# Changing a nanobody against a YdhG-like protein

The target is a YdhG-like domain-containing protein from Pseudooceanicola.

Target sequence: MRSEATHIDDYLAELSAEQRDIVASLRHLVHAHLPQGWDETMNWGMISYDIPLEKSGKTYNGKPLMFAAIGAQKHHVGLYLCGLYCKADRKAAFEAAYTASGRKLDMGKSCLRIRHKDQIDPDSIAQALSAVTVEEFIEASRR

Starting nanobody, numbered sequentially along the chain: EVQLVESGGGVVQPGGSLRLSCVASRIDLSKRFMAWYRQTPGNQRDWLATIDKNGEALYADSVKGRFTVSRDNAKNTVYLQMNSLRPEDTALYYCRDLRSNYWGQGTLVTVSS

Here is the predicted structure of the unmutated complex.
């Protein structure tokens, strides 16, 4: 069931201790590595990192672009790395680095899936989060 | 103007310890995500650790178990305790408010025998 929380602290309070710890760790990485130009908010039942319309200008659906997101699901926490899909070589590099770390790589259709905190590879996630600038992401969204 | 001032660097032998401080002016660190980075000549700054407003921390693998980030909100200060130092830890160390583009001037740590 998708969360209806409107504040991040309320969302975190809904989570199990293990999921909250994973989400907190991923939030630290987003804050450290996702190129600036986003607002952290609740959207679609997830913590969403949205590019404001005043920065992107008009979008095709009239809504802020989602640059990244963190969402707890029934069996995992998802990290949505939207910039990574803009450049195929960057996605391949991320997957190679993650595998080389010795940690399990579990990519879903649109997100990295984390079931346990020890599956987090901070260095590979940092690389993925910084794959494109906000400006590059906006430009890619217009294609 | 926001200023972040790092201090506590110096020369230390391998296996030694140092505690770095980052003091802020014109911003209240108690509400901020703060991080430590380091940089060697000719290289990009490497992320080391982040601490959130609640005191919870995350570390890069290269320093996990050896470095500890903490905060003292009454002093508007963030610390980096560095233990079991190695020659490869030699670098300029910077703190950063993650929601701004402000960096300090850095404090030099040299680990050599």
């Amino acid at each position: 069931m998708r969360s209806e929380a409107t504040h991040i602290d309320d969302y975190l309070a809904e989570l199990s201790a293990e999921q909250r710890d994973i989400v907190a760790s991923l939030r630290h990485l987003v804050h450290a590595h996702l190129p600036q130009g986003w607002d952290e908010t609740m959207n679609w039942g997830m913590i969403s990192y949205d590019i404001p319309l005043e920065k992107s200008g008009k979008t095709y659906n009239g809504k802020p672009l989602m640059f990244a997101a963190i969402g707890a699901q029934k069996h995992h926490v998802g990290l949505y790395l939207c910039g990574l899909y803009c450049k195929a070589d960057r996605k391949a590099a991320f997957e190679a680095a993650y595998t080389a770390s010795g940690r399990k790589l579990d990519m879903g259709k649109s997100c990295l899936r984390i079931r346990h905190k020890d599956q987090i590879d901070p260095d590979s996630i940092a690389q993925a989060l910084s794959a494109v600038t906000v400006e590059e992401f906006i430009e890619a969204s217009r294609r | 103007e926001v200023q972040l001032v790092e201090s506590g660097g110096g020369v230390v032998q391998p296996g030694g310890s140092l505690r770095l401080s980052c003091v802020a002016s014109r911003i209240d660190l108690s509400k901020r995500f703060m991080a430590w980075y380091r940089q060697t000549p000719g290289n990009q700054r490497d992320w080391l650790a982040t601490i959130d407003k609640n005191g919870e921390a995350l570390y890069a693998d290269s320093v996990k178990g050896r470095f500890t980030v903490s905060r003292d909100n009454a002093k508007n200060t963030v610390y980096l305790q560095m233990n079991s130092l190695r020659p490869e830890d030699t670098a300029l160390y910077y703190c950063r408010d993650l929601r701004s583009n402000y960096w300090g001037q850095g404090t030099l740590v040299t680990v050599s025998s």

All structures and outcomes here are model predictions, and none has been tested in an experiment.

## The binder's CDR3 and CDR2

Is predicted binding to the target preserved, improved, or reduced following the binder changes L98Y and S100Q?

It is greatly reduced, so the starting design remains the reference, the best design so far and the basis of the next trial. In CDR3, L98 lies against target H31 and A32 and makes a backbone hydrogen bond with target Q36, which S100 only grazes. The variant has no reliable bound arrangement. Tyrosine may be too bulky for the leucine's place, but its effect cannot be separated from that of S100Q.

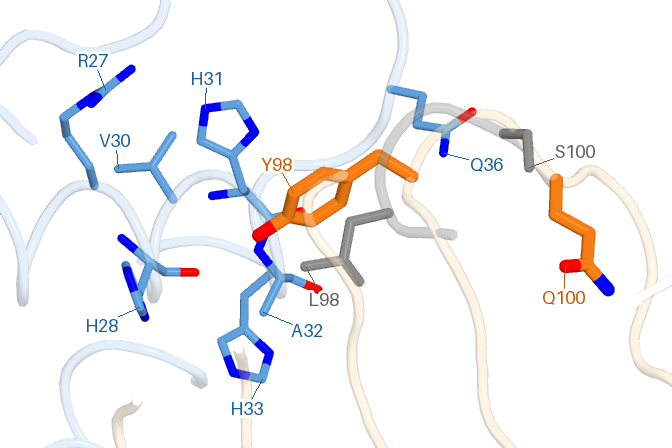
L98Y and S100Q on the reference pose near target H31, A32 and Q36, with old side chains gray, new ones orange and target residues blue. Throughout, dashed lines are the polar contacts of just the one model drawn; the description keeps to bonds found in a majority of the models.

Does L58R with R99F reduce how well the binder holds onto the target?

Yes, the predicted hold is far weaker, and both changes are dropped. L58 in CDR2 rests on the target helix at S25, H28 and L29, while R99 in CDR3 lies against target W38. The model cannot place the variant with confidence. A charge beside the nonpolar target L29 could be costly, although either change may be responsible.

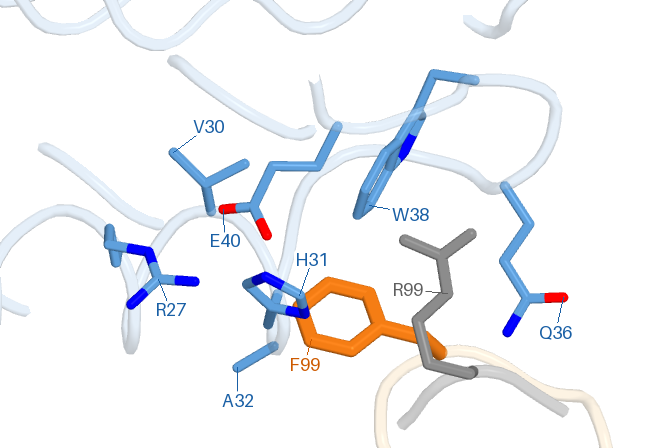
R99F on the reference pose, with target Q36, W38 and E40.

## CDR1 and the target's histidines

Where does the F33Y variant stand relative to the reference in binding the target?

It is far ahead in the prediction and becomes the reference. Binder F33, in CDR1, sits against target R27, H28 and H31. Tyrosine keeps the histidine contacts and loses the one with R27. Its hydroxyl may suit this polar helix face while its ring preserves the packing, but it shows no new hydrogen bond to the target, so its contacts do not explain so large a gain.

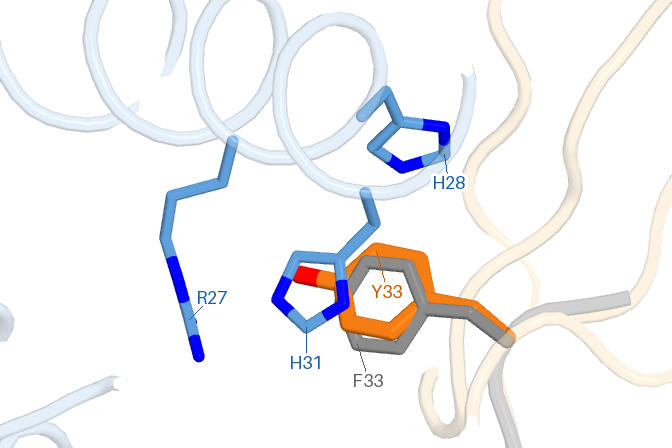
F33Y beside target R27, H28 and H31.

Does a variant with Y33I and K53P still hold onto the target as well as before?

No, it is predicted to hold on far less well and is set aside. It gives up both the ring that meets target H28 and H31 and the salt bridge from binder K53 to target D9, and no dependable complex emerges. Proline could also distort CDR2. This trial alone cannot tell these costs apart.

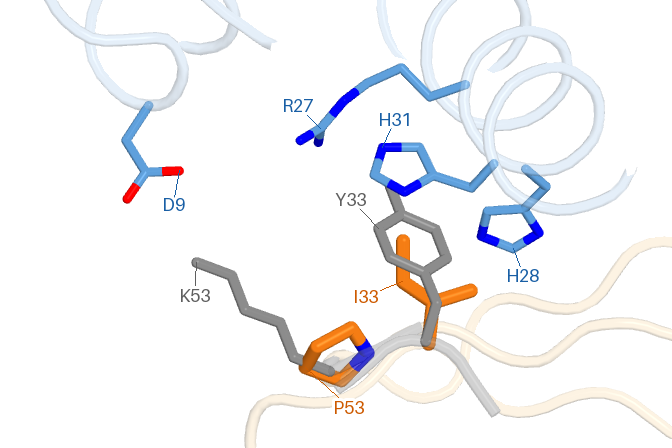
Y33I and K53P, with target D9, H28 and H31.

Should we expect Y33P with E56R to leave binding intact, or alter it?

Expect binding to be much worse, so the reference stands. Proline removes the aromatic surface facing target H28 and H31 and restricts the backbone. E56R reverses a CDR2 charge at a position that only brushes target H28. Either could contribute, and the variant's placement is too uncertain to show new contacts.

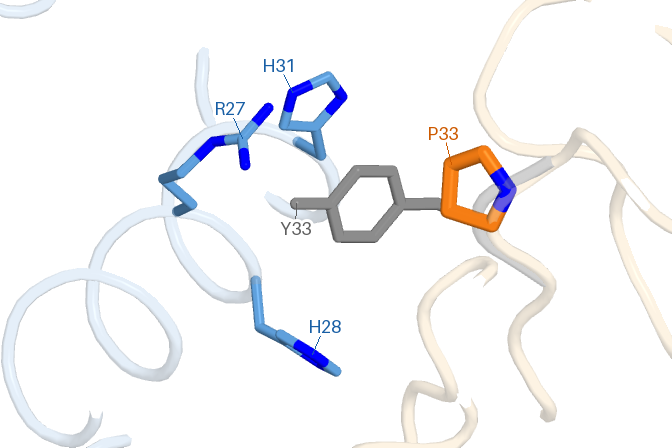
Y33P on the reference pose, beside target R27, H28 and H31.

Does Y33R leave the target bound more firmly than the reference does?

No, far less firmly in the model, and binder Y33 stays. Here the loss belongs to position 33 alone, though no trustworthy pose shows why. A flexible arginine is probably a poor substitute for a ring against target H28 and H31, and its positive charge may be unwelcome near target R27.

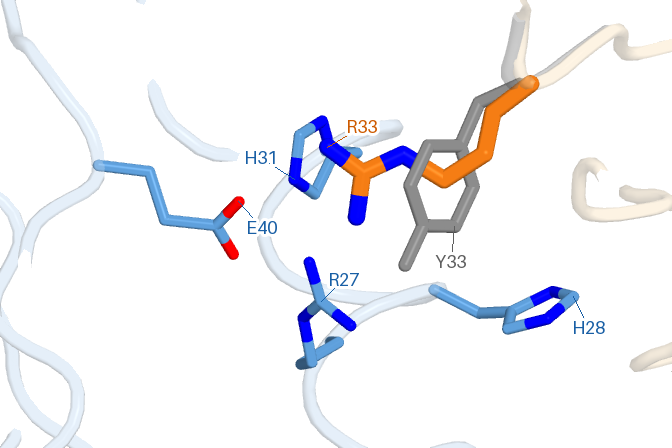
Y33R on the reference pose, with target R27, H28, H31 and E40.

Is binding preserved, improved, or reduced following Y33E and R99I?

Predicted binding is sharply reduced, and neither change is kept. Binder Y33 lies against the target histidines, whereas R99 in this reference only skims target Q36. The variant cannot be placed reliably. Its loss is not isolated to one change, but it fits the idea that a charge of either sign cannot replace the ring.

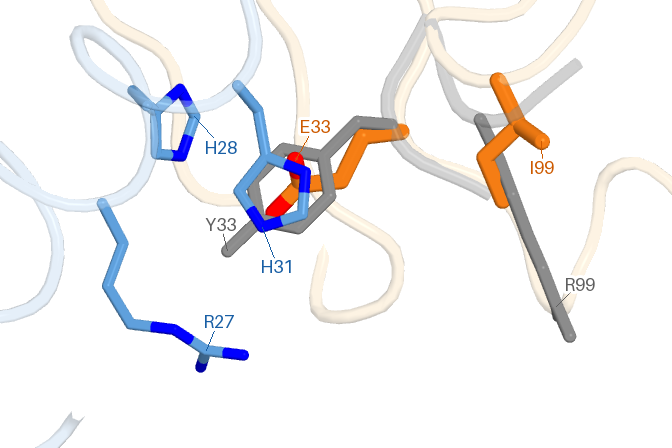
Y33E and R99I on the reference pose, with target R27, H28 and H31.

## Around target H28

Where does T50Y stand relative to the reference in binding the target?

It is computed to fall far behind and is discarded. T50 in CDR2 fits against target H28 and makes a backbone hydrogen bond with it. The variant has no convincing bound structure. Since binder Y33, D52 and L58 also gather around that histidine, there is plausibly no room for another large ring.

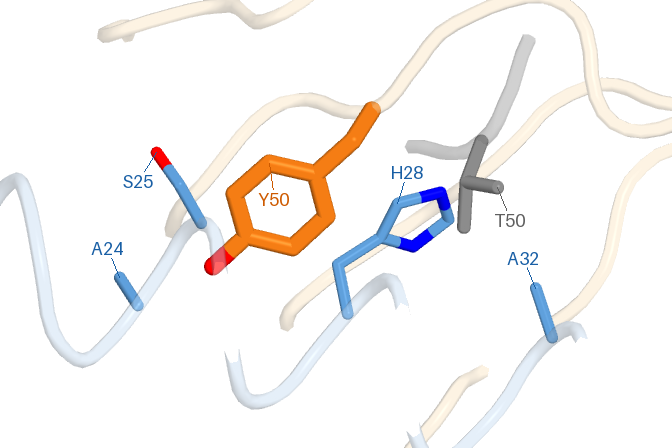
T50Y, with target A24, S25, H28 and A32.

With Y33F and Y59S, does the binder still hold onto the target as well as before?

No, its predicted hold is weaker, so both tyrosines stay. Binder F33 again meets target R27, H28 and H31, and binder position 59 only grazes target P122 with either side chain. Binder K64 also comes near target R103, a potentially repulsive pairing. The earlier F33Y result suggests that losing the hydroxyl at position 33 contributes, while the share of Y59S is unknown.

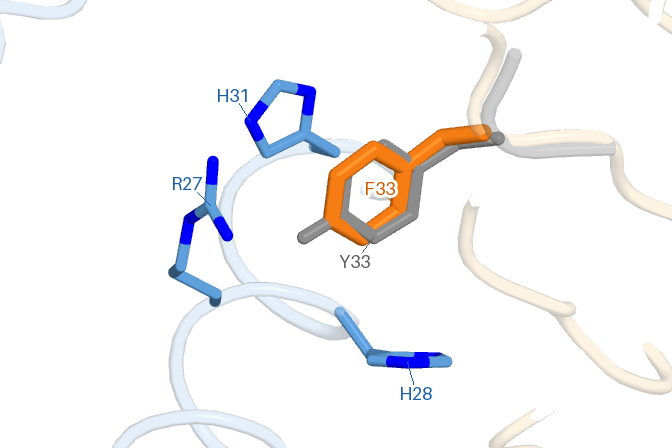
Y33F beside target R27, H28 and H31.

Should we expect D52L to leave binding intact, or alter it?

Expect a large turn for the worse, which leaves D52 in place. This CDR2 aspartate both touches target H28 and hydrogen bonds to it. Leucine has a similar branched shape, but its side chain cannot form that bond. The missing polar partner is a likely cause, although the model gives no firm pose to confirm it.

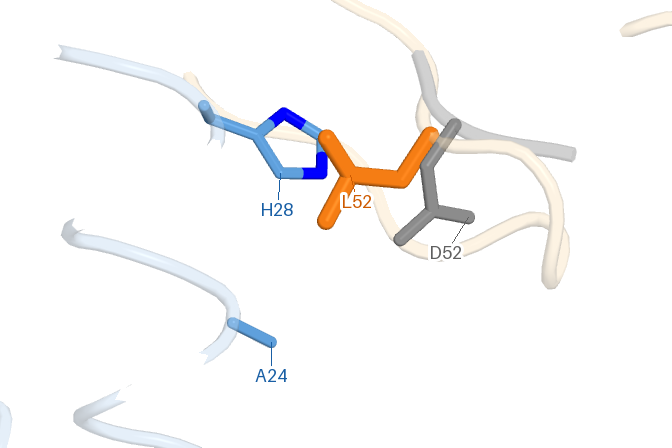
D52L on the reference pose, near target A24 and H28.

## CDR3 and the contact with target D9

Does R96L leave the target bound more firmly than the reference does?

No, the predicted hold is far looser, and the change is dropped. R96 in CDR3 makes only glancing contact with target A32, and the variant has no settled position on the target. So light a contact does not explain the loss. Arginine might help to shape the binder's own loop.

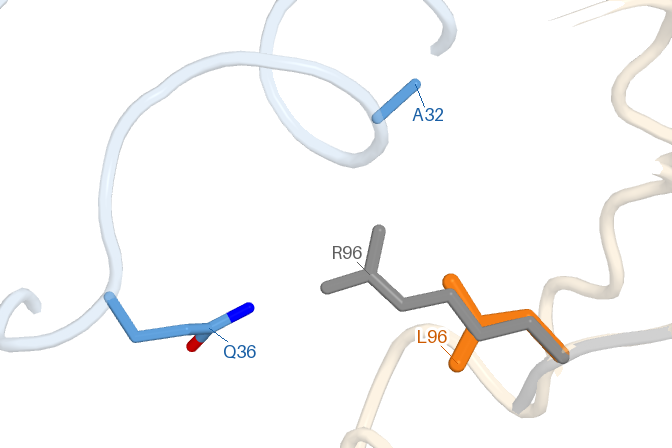
R96L on the reference pose, near target A32 and Q36.

Is binding preserved, improved, or reduced following R99K and S100D?

Predicted binding is improved, and both changes join F33Y in the new reference. Binder position 99 just brushes target Q36 before and after, and position 100 has no lasting target contact in either design. Next door, however, binder N101 now settles against target Q36. The pair may act indirectly by adjusting CDR3, and neither change can be credited alone.

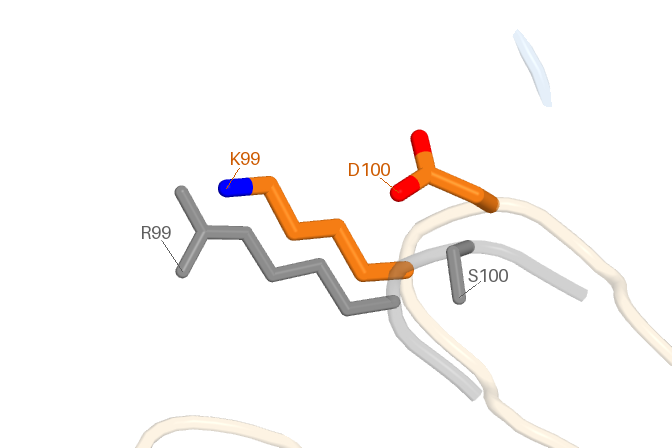
R99K and S100D, with no target residue close enough to be drawn.

Does K53Q reduce how well the binder holds onto the target?

No, the modelled hold is about the same, and the reference keeps K53. The lysine's salt bridge to target D9 disappears, and glutamine makes no consistent contact in its place. The bridge therefore seems dispensable, as ion pairs exposed to water often are. By inference, losing it is unlikely to be the main cost of the earlier Y33I and K53P pair.

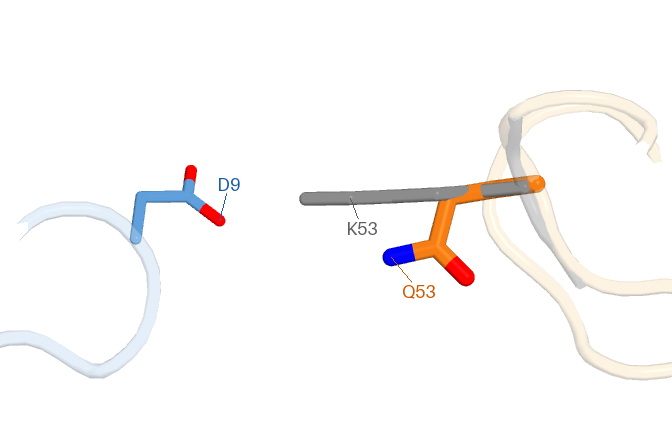
K53Q, with target D9.

Where does N101F stand relative to the reference in binding the target?

It is predicted to be far behind, so binder N101 is retained. The asparagine lies against Q36 in a target loop, a contact between polar residues. Phenylalanine is larger and nonpolar, and could crowd that spot or disturb CDR3. The variant's pose is too doubtful to decide which.

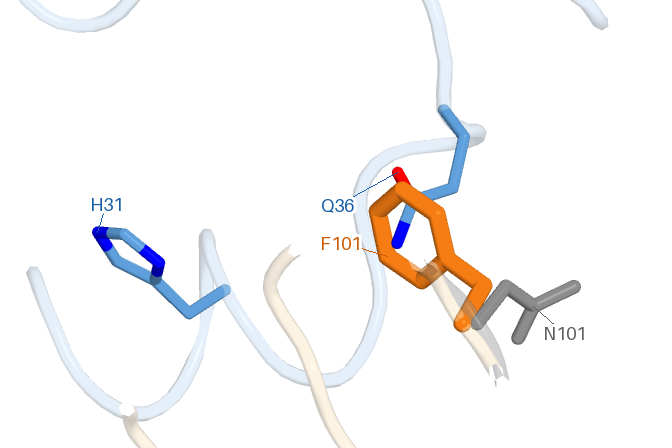
N101F on the reference pose, near target H31 and Q36.

## Along the target helix

Does a variant with L58W and R96K still hold onto the target as well as before?

No, the computed hold is much poorer, and neither change is carried forward. Binder L58 covers target S25, H28 and L29, and in this reference binder R96 hydrogen bonds to the backbone of target A32. Tryptophan may overfill the leucine's site, while lysine keeps the charge but lacks arginine's reach and bonding geometry. With no reliable complex, both explanations remain open.

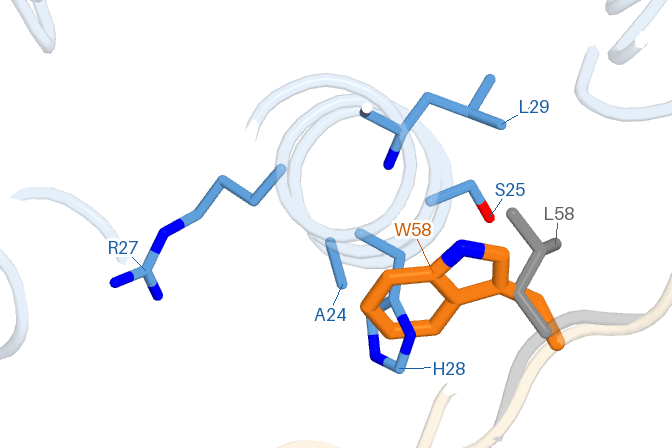
L58W on the reference pose, beside target S25, H28 and L29.

Should we expect Y33I on its own to leave binding intact, or alter it?

Expect much worse binding, so the tyrosine stays. Isoleucine still touches target H28 and H31, but target Q36 loses its backbone hydrogen bond with binder L98 and its contact with binder N101. Touching the same histidines is apparently not enough. The flat ring may seat the binder so that CDR3 can reach the target loop.

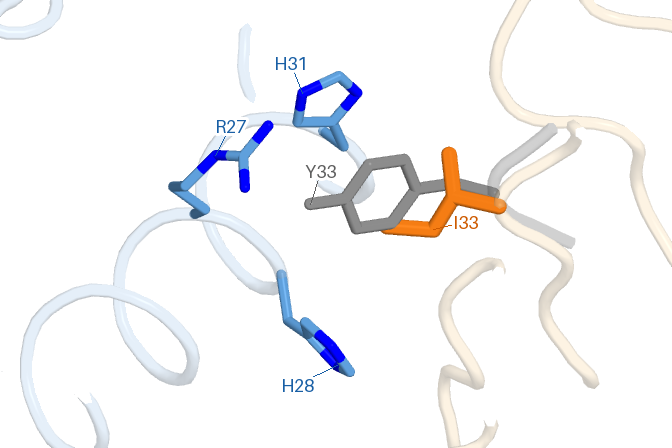
Y33I beside target R27, H28 and H31.

Does T50N with K99S leave the target bound more firmly than the reference does?

No, far less firmly by prediction, and the reference is unchanged. Binder T50 has close packing and a backbone hydrogen bond with target H28, while K99 scarcely reaches target Q36. The model finds no secure placement for the variant. The earlier T50Y result makes position 50 a suspect, but K99 comes from a favorable pair of changes, so its loss may matter too.

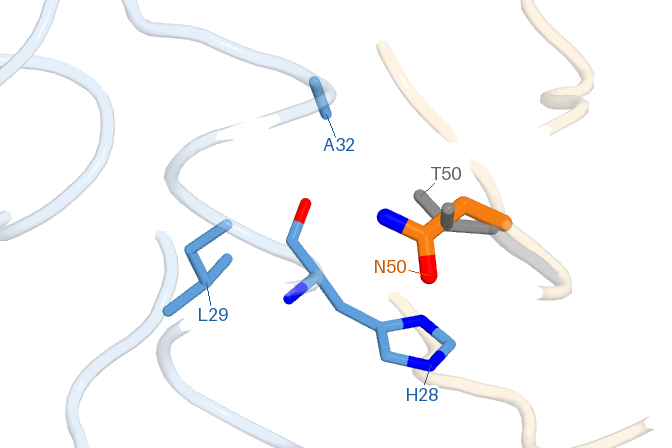
T50N on the reference pose, with target H28, L29 and A32.

## The whole interface

The best design carries F33Y, R99K and S100D. It is predicted to bind far better than the starting nanobody, and its interface is modelled with confidence.

Final sequence: EVQLVESGGGVVQPGGSLRLSCVASRIDLSKRYMAWYRQTPGNQRDWLATIDKNGEALYADSVKGRFTVSRDNAKNTVYLQMNSLRPEDTALYYCRDLKDNYWGQGTLVTVSS

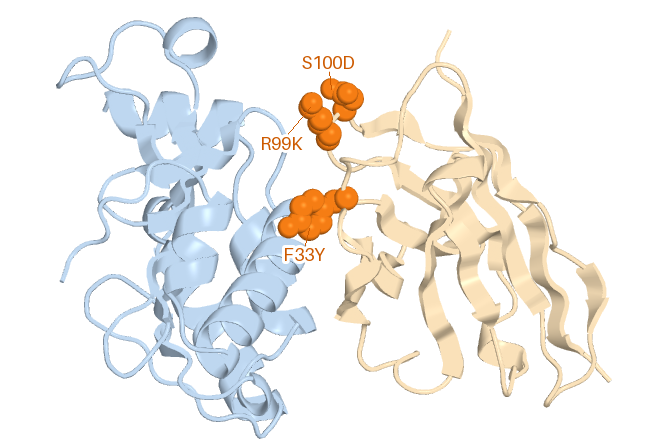
The final complex, with the target pale blue, the binder pale orange and the side chains that differ from the start as orange spheres.

The predictions favor a binder that fits closely around the target helix at H28, H31 and A32. At binder position 33 they favor tyrosine over phenylalanine, isoleucine or arginine. Around target H28 they favor a compact threonine at binder position 50 and a hydrogen-bonding aspartate at 52. Binder L58 and L98 supply nonpolar packing, though each is replaced only alongside another change. In the binder's framework, Y37 bonds to the backbone of target A32, W47 rests on target L29, H33 and P122, and D61 pairs with target R103, but no trial tests these positions.

In CDR3, the predictions favor R96 by the backbone of target A32, a small polar N101 against target Q36, and K99 and D100 taken together. The salt bridge from binder K53 appears optional. The changes they disfavor are removing the ring at binder position 33, adding bulky aromatics at 50 or 101, and trading the charged side chains at 52 or 96 for leucine.